The target is an MH1 domain-containing protein from Reduviidae.

Target sequence: MLMFRSRRNTLVKRLWKARLGGSDEEGREVRKWLLRRLAEDQLDILVTAIESRGGGSADCLLIEPVEECTSPELLCCQIWRWPDLESIKQLKKLPMCKSGVGSTCCNPYHWSRLCLPGMYTLNRLFYLLIF

Starting binder sequence: MLREALREELREAKRELQEAEDSRSIIRAKHRVEQAIVRILTAATGEPPPASNLEFDESLPLSVQLYEHIVNAEDQLREYFGE

All structures and binding effects described here are predicted by computation, and none has been measured.

The first step changes the binder's third helix: glutamate 68 to valine, valine 71 to isoleucine and tyrosine 80 to alanine. Glu68 forms a salt bridge with target Arg81, Val71 rests against target Lys92 and Leu94, and Tyr80 grazes target Thr121. The variant is a much poorer predicted binder, with no reliable placement on the target. Valine cannot pair with arginine, which may contribute.

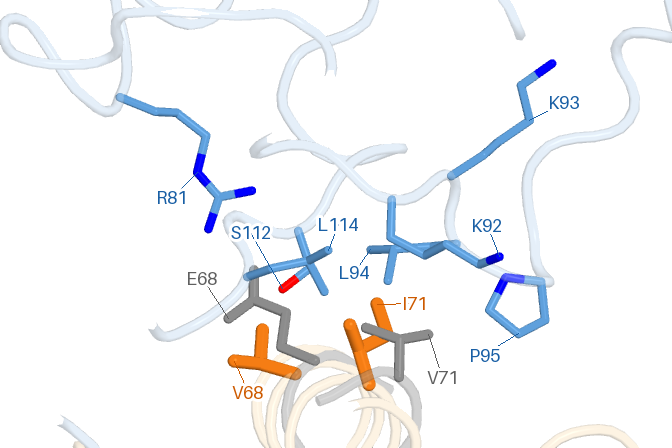
Glutamate 68 to valine and valine 71 to isoleucine, overlaid on the parent pose near target Arg81 and Leu94, with old side chains gray, new ones orange and target residues blue. Each close-up shows one of several predicted models, with close polar atoms joined by dashes; the description keeps to bonds found in a majority of the models.

The starting design remains the parent sequence for glutamate 68 to isoleucine, asparagine 72 to isoleucine and glutamine 76 to methionine. Besides the Glu68 salt bridge, this involves Asn72, which hydrogen-bonds to target Ser112 and the backbone of Arg113 and Cys115, and Gln76, which lies against target Tyr120. The set is expected to hurt greatly, and no dependable complex emerges. Hydrophobic replacements probably leave polar target groups without partners.

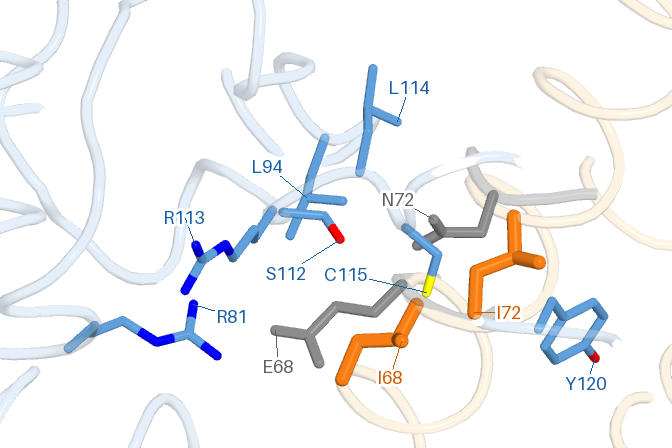
Asparagine 72 and glutamate 68 to isoleucine, overlaid on the parent pose near target Arg81 and Ser112.

Two loop substitutions follow, asparagine 53 to phenylalanine and leucine 60 to isoleucine. Asn53 skims target Tyr120, Asn123 and Arg124, while Leu60 leans on target Arg53. Predicted binding is essentially unchanged, so neither is kept. Phe53 meets target Tyr120, Asn123 and Phe126, and Ile60 reaches target Phe131, but the added hydrophobic contact brings no evident benefit.

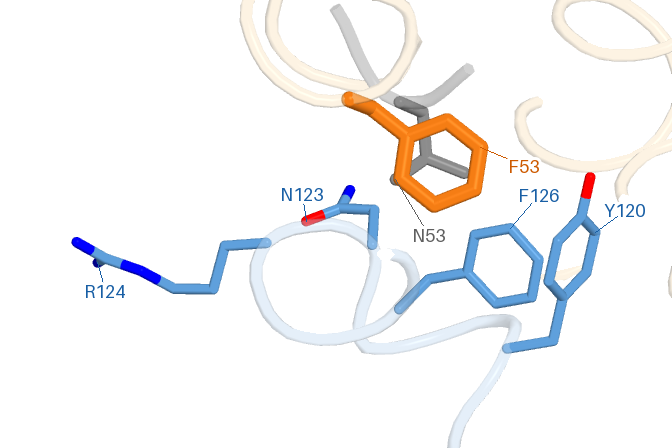
Asparagine 53 to phenylalanine beside target Tyr120, Asn123 and Phe126.

Serine 52 to arginine, at a loop position without steady target contact, comes with aspartate 75 to histidine, on the third helix beside target Leu114. The pair is expected neither to help nor to hurt, and is set aside. His75 still touches that leucine, although the binder shifts and loses its Ile37 and Glu79 contacts. Position 75 apparently need not be acidic.

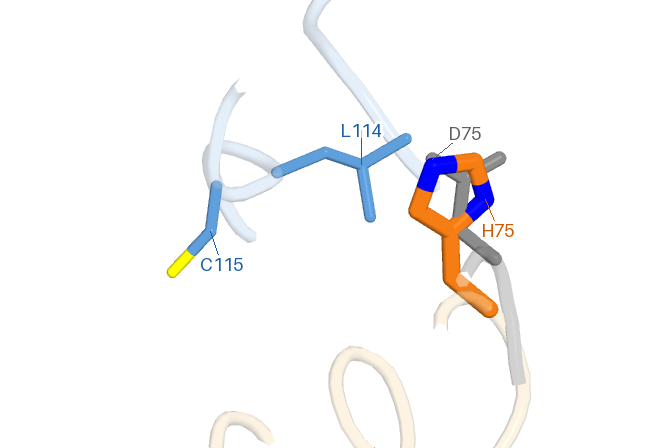
Aspartate 75 to histidine beside target Leu114 and Cys115.

The next step combines glutamine 18 to phenylalanine with asparagine 72 to methionine. Gln18, on the first helix, only brushes target Pro95, whereas Asn72 bonds to target Ser112 and the nearby backbone. A far poorer predicted binder results, and its position is uncertain. Methionine lacks the amide that both donates and accepts hydrogen bonds, a plausible cause.

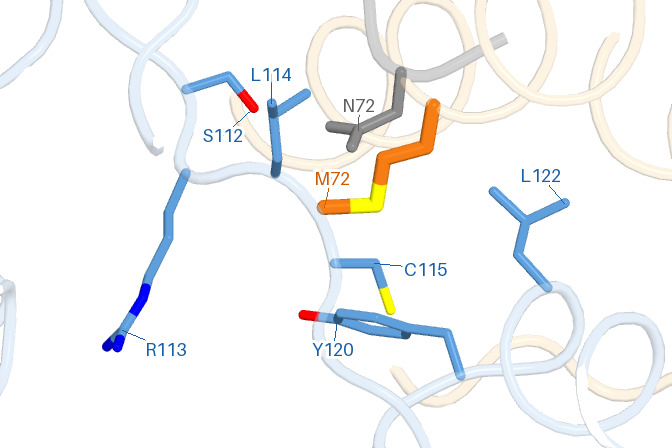
Asparagine 72 to methionine near target Ser112, Arg113 and Cys115.

Glutamine 18 to methionine and asparagine 72 to threonine revisit those sites, together with leucine 41 to phenylalanine, where the second helix meets target Tyr120. These substitutions are expected to hurt severely, leaving no trustworthy pose. Threonine is polar but shorter and branched, so it may be unable to reproduce the bonds of Asn72.

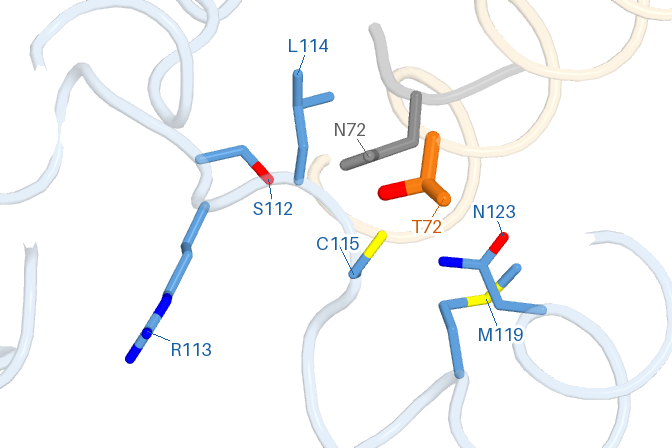
Asparagine 72 to threonine near target Ser112, Arg113 and Cys115.

Threonine 45 to glutamine, leucine 60 to aspartate and aspartate 75 to leucine alter binder residues that touch target Thr121, Arg53 and Leu114, respectively. The variant is a much poorer predicted binder and cannot be placed reliably. Aspartate near arginine and leucine near leucine look complementary, yet such pairings evidently guarantee nothing. The responsible substitution is unknown.

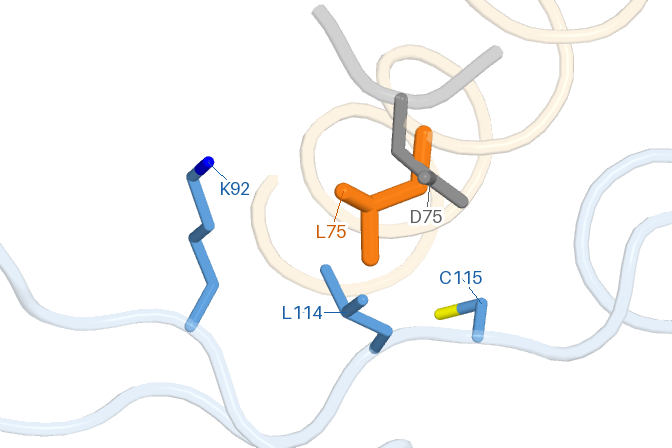
Aspartate 75 to leucine, overlaid on the parent pose near target Lys92 and Leu114.

Another step makes glutamine 18 to asparagine, tyrosine 67 to lysine and glutamate 68 to aspartate. Gln18 is peripheral, Tyr67 on the third helix covers target Pro95 and Met96, and Glu68 pairs with target Arg81. The combination is expected to hurt badly, and its binding mode is unresolved. Aspartate keeps the charge but may fall short of the arginine, while lysine adds positive charge nearby.

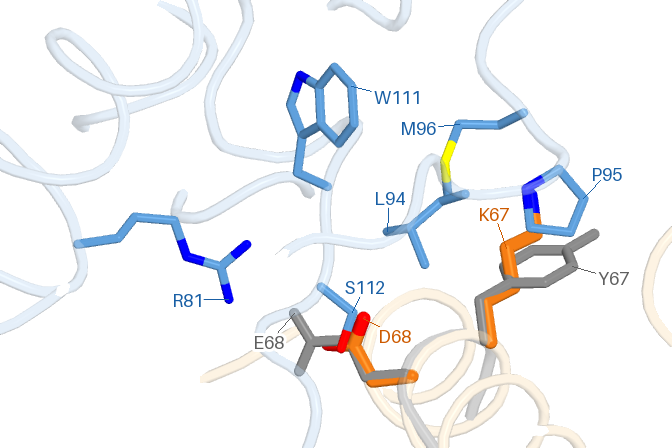
Glutamate 68 to aspartate and tyrosine 67 to lysine, overlaid on the parent pose near target Arg81, Pro95 and Met96.

Glutamate 8 to arginine, on the first helix with no lasting target contact, accompanies valine 64 to leucine, on the third helix against target Gly54. This is a better predicted binder and becomes the parent sequence. Leu64 reaches target Tyr109, and binder Ser59 gains a hydrogen bond to target Arg53 as binder Pro61 loses contacts. The longer side chain may fill the space better, though an indirect effect of Arg8 cannot be excluded.

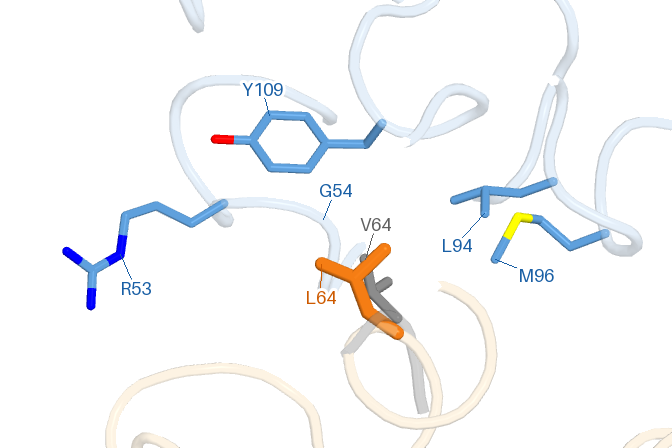
Valine 64 to leucine near target Gly54 and Tyr109.

On this background come lysine 30 to alanine, asparagine 53 to phenylalanine and glutamate 79 to arginine. Lys30 has no steady partner, Asn53 grazes target Leu122, and Glu79, on the third helix, touches target Pro117 and hydrogen-bonds to the backbone of Gly118. The outcome is a poorer predicted binder. Phe53 and Arg79 make only glancing contact, and the binder shifts, gaining a salt bridge from Asp57 to target Arg53. Lost contacts between binder His69 and Asn72 and target Tyr120 may outweigh that gain.

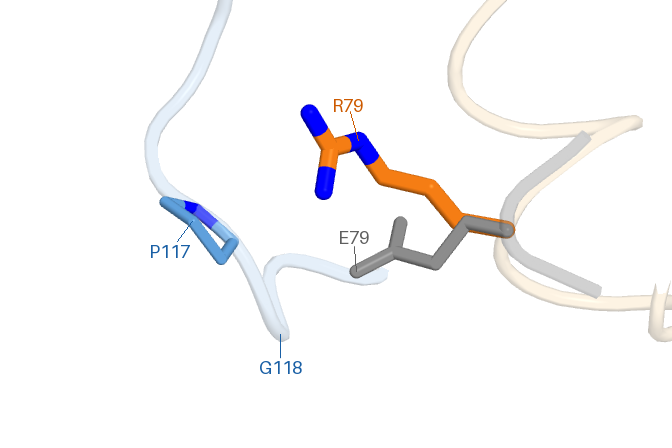
Glutamate 79 to arginine beside target Pro117 and Gly118.

The same parent sequence receives asparagine 53 to glutamate, glutamate 68 to aspartate and glutamate 79 to leucine, at positions facing target Leu122, Arg81 and Pro117, respectively. The set is expected to hurt greatly, and no credible complex forms. The recurrence of Asp68 suggests that reach matters as well as charge, although it is again not isolated.

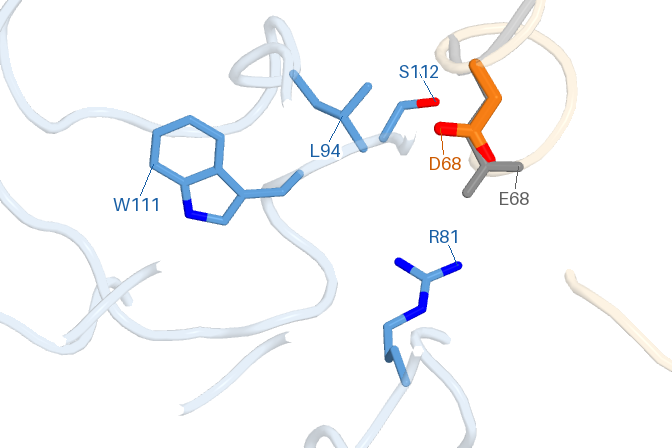
Glutamate 68 to aspartate, overlaid on the parent pose near target Arg81 and Ser112.

Serine 52 to glutamate, tyrosine 67 to glutamate and glutamate 79 to arginine are tested together. Ser52 is uninvolved, Tyr67 covers target Pro95 and Met96, and Glu79 bonds to the backbone of target Gly118. They are expected to help, and all enter the parent sequence. Glu67 keeps the tyrosine's contacts and adds a hydrogen bond to the backbone of target Met96, which lysine could not accept. That bond may contribute, as may new contacts from binder Asn53 and Leu54. Glu52 stays clear of the target, and Arg79 only skims it.

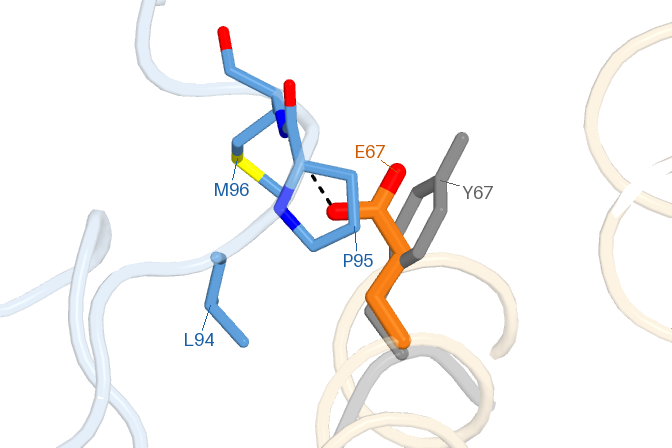
Tyrosine 67 to glutamate beside target Pro95 and Met96.

Alanine 13 to valine, away from the interface on the first helix, is paired with asparagine 53 to phenylalanine. Asn53 now hydrogen-bonds to the backbone of target Tyr120 and touches Thr121. The variant is a far poorer predicted binder. Phe53 meets target Cys115 and Tyr120 but cannot make that bond, and the binder shifts, parting Ile37 and Leu54 from target Tyr120. These losses seem to go uncompensated.

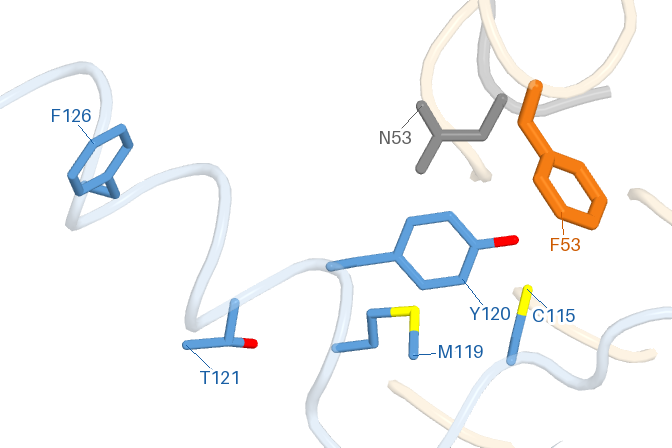
Asparagine 53 to phenylalanine near target Cys115, Tyr120 and Thr121.

Leucine 41 to glutamine, asparagine 53 to phenylalanine and leucine 60 to isoleucine come next. Leu41 and Asn53 both engage target Tyr120, while Leu60 rests on target Arg53. The set is expected to hurt severely, with no well-defined pose. The two loop substitutions were neutral in the starting design, so Gln41 or the changed background may account for the difference.

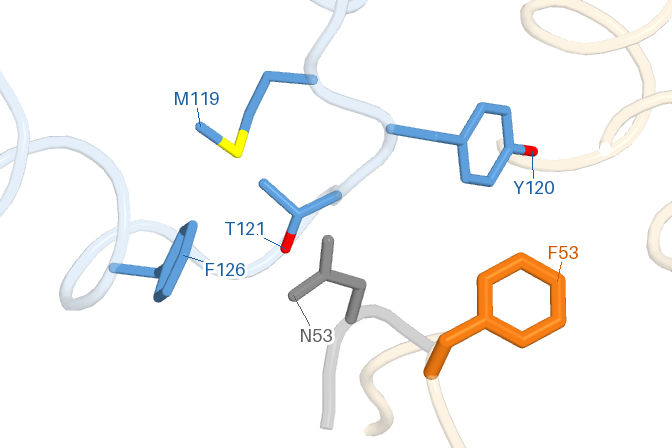
Asparagine 53 to phenylalanine, overlaid on the parent pose near target Tyr120 and Thr121.

Methionine 1 to serine, at the uninvolved amino terminus, joins leucine 41 to glutamine, against target Tyr120. This gives a much poorer predicted binder. Gln41 hardly reaches the tyrosine, suggesting that the leucine's hydrophobic contact matters in this pose.

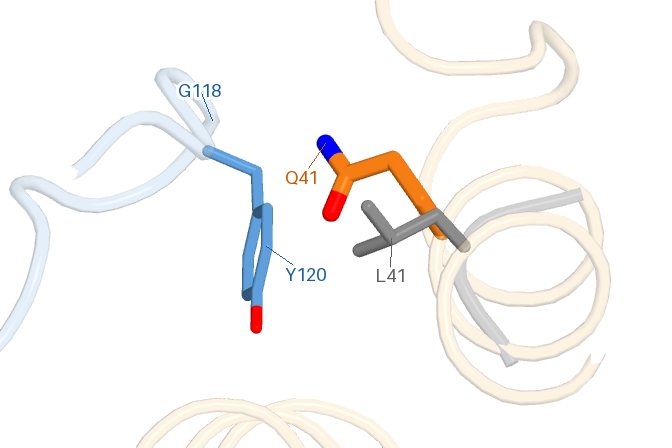
Leucine 41 to glutamine near target Gly118 and Tyr120.

Lysine 14 to leucine, where the first helix brushes target Pro95, is combined with leucine 41 to glutamine and asparagine 53 to phenylalanine, both at target Tyr120. The variant is a better predicted binder and becomes the parent sequence. The binder repositions, giving up contacts with target Tyr120 and Arg53. Phe53 settles against target Cys115, Leu116 and Pro117, and binder Glu55 gains a salt bridge to target Arg113. This arrangement plausibly makes Leu41 dispensable. Leu14 has no steady target contact, and the contacts do not explain why this combination produces the shift.

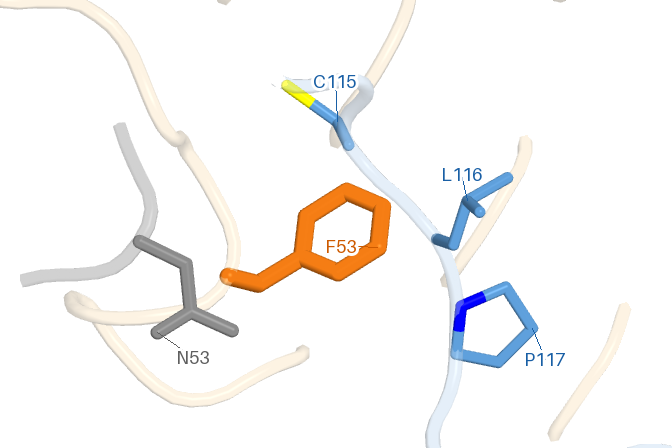
Asparagine 53 to phenylalanine beside target Cys115, Leu116 and Pro117, with the old binder overlaid on the new pose.

The following step makes phenylalanine 53 to methionine, aspartate 57 to asparagine and tyrosine 80 to leucine. Phe53 covers target Cys115 to Pro117, Asp57 in the same loop pairs with target Arg81, and Tyr80 now lies against target Leu125 and Leu128. The changes are expected to hurt greatly. Met53 only grazes target Cys115, the other two disengage, and the shifted binder loses its Glu55 salt bridge. Removing two aromatic rings and a charge probably undermines this pose.

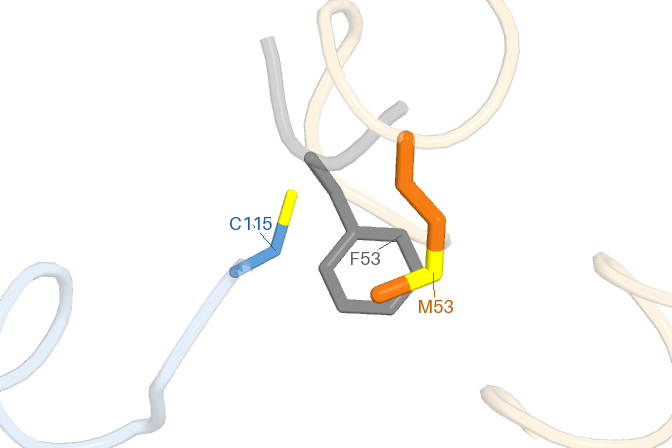
Phenylalanine 53 to methionine near target Cys115, with the old binder overlaid on the new pose.

Threonine 45 to serine, proline 61 to leucine and tyrosine 80 to valine affect a faint contact with target Arg124, a loop contact with target Gly54 and the packing against target Leu125 and Leu128. The result is a far poorer predicted binder whose placement is unreliable. Losing proline may loosen the loop, and valine offers less surface than tyrosine.

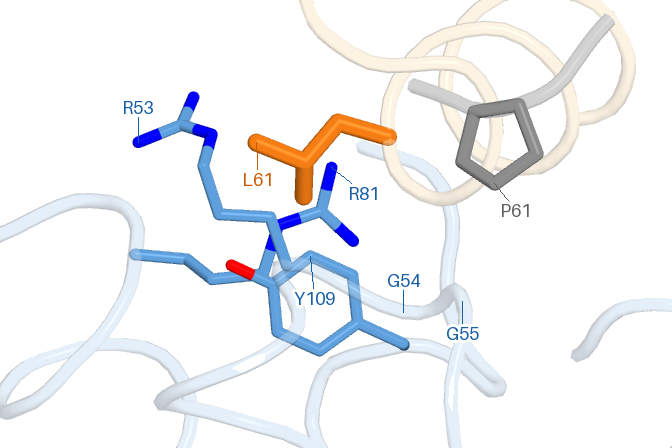
Proline 61 to leucine, overlaid on the parent pose near target Gly54 and Tyr109.

Arginine 3 to isoleucine, glutamate 55 to aspartate and asparagine 72 to glycine are then tried. Arg3 brushes target Phe131, Glu55 pairs with target Arg113, and Asn72 bonds to target Ser112 and the adjoining backbone. The set is expected to hurt badly, and no convincing pose remains. Glycine removes the side-chain bonds and may weaken the helix, while aspartate may lack the necessary reach.

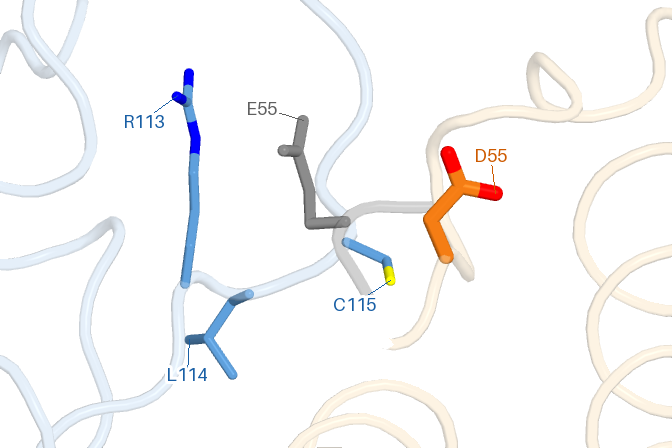
Glutamate 55 to aspartate, overlaid on the parent pose near target Arg113, Leu114 and Cys115.

The best design overall therefore carries Arg8, Leu14, Gln41, Glu52, Phe53, Leu64, Glu67 and Arg79. It is a far better predicted binder than the starting design, and its interface is modelled with confidence.

Final binder sequence: MLREALRRELREALRELQEAEDSRSIIRAKHRVEQAIVRIQTAATGEPPPAEFLEFDESLPLSLQLEEHIVNAEDQLRRYFGE

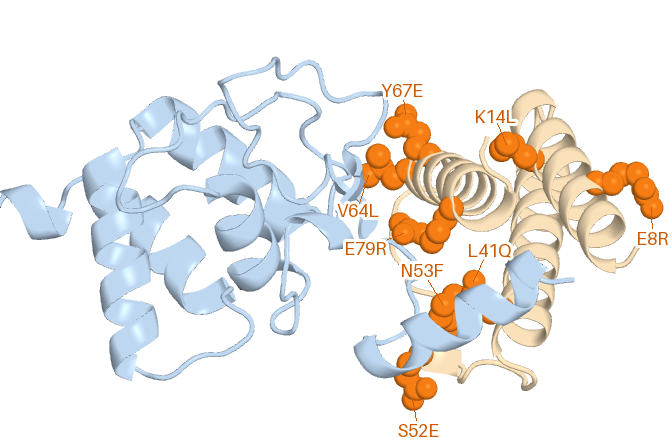
The final complex, with the target pale blue, the binder pale orange and side chains that differ from the start as orange spheres.

The predictions favor a binder that meets this target with its third helix and the preceding loop. At the polar core, they favor asparagine at 72, bonding to target Ser112 and the backbone of Arg113 and Cys115, and glutamate at 68, pairing with target Arg81. Binder Glu55 and Asp57 add salt bridges to target Arg113 and Arg81, while Glu67 and Gln76 bond to the backbone of target Met96 and Cys115.

Around this core, the favored design places aromatic rings at 53, against target Cys115 to Pro117, and at 80, against target Leu125 and Leu128. Binder Leu60, Pro61, Leu64 and Val71 supply aliphatic contact with target Gly54, Tyr109 and Leu94 to Met96.

The predictions disfavor replacing Asn72, shortening or neutralizing the acids that meet target arginines, and shrinking the aromatic residues of the final pose. Because substitutions always came in groups, these preferences are inferences, strongest at 68 and 72. Positions 41 and 53 depend on context, with glutamine and phenylalanine favored only where the binder moves from target Tyr120 toward Arg113 and Cys115.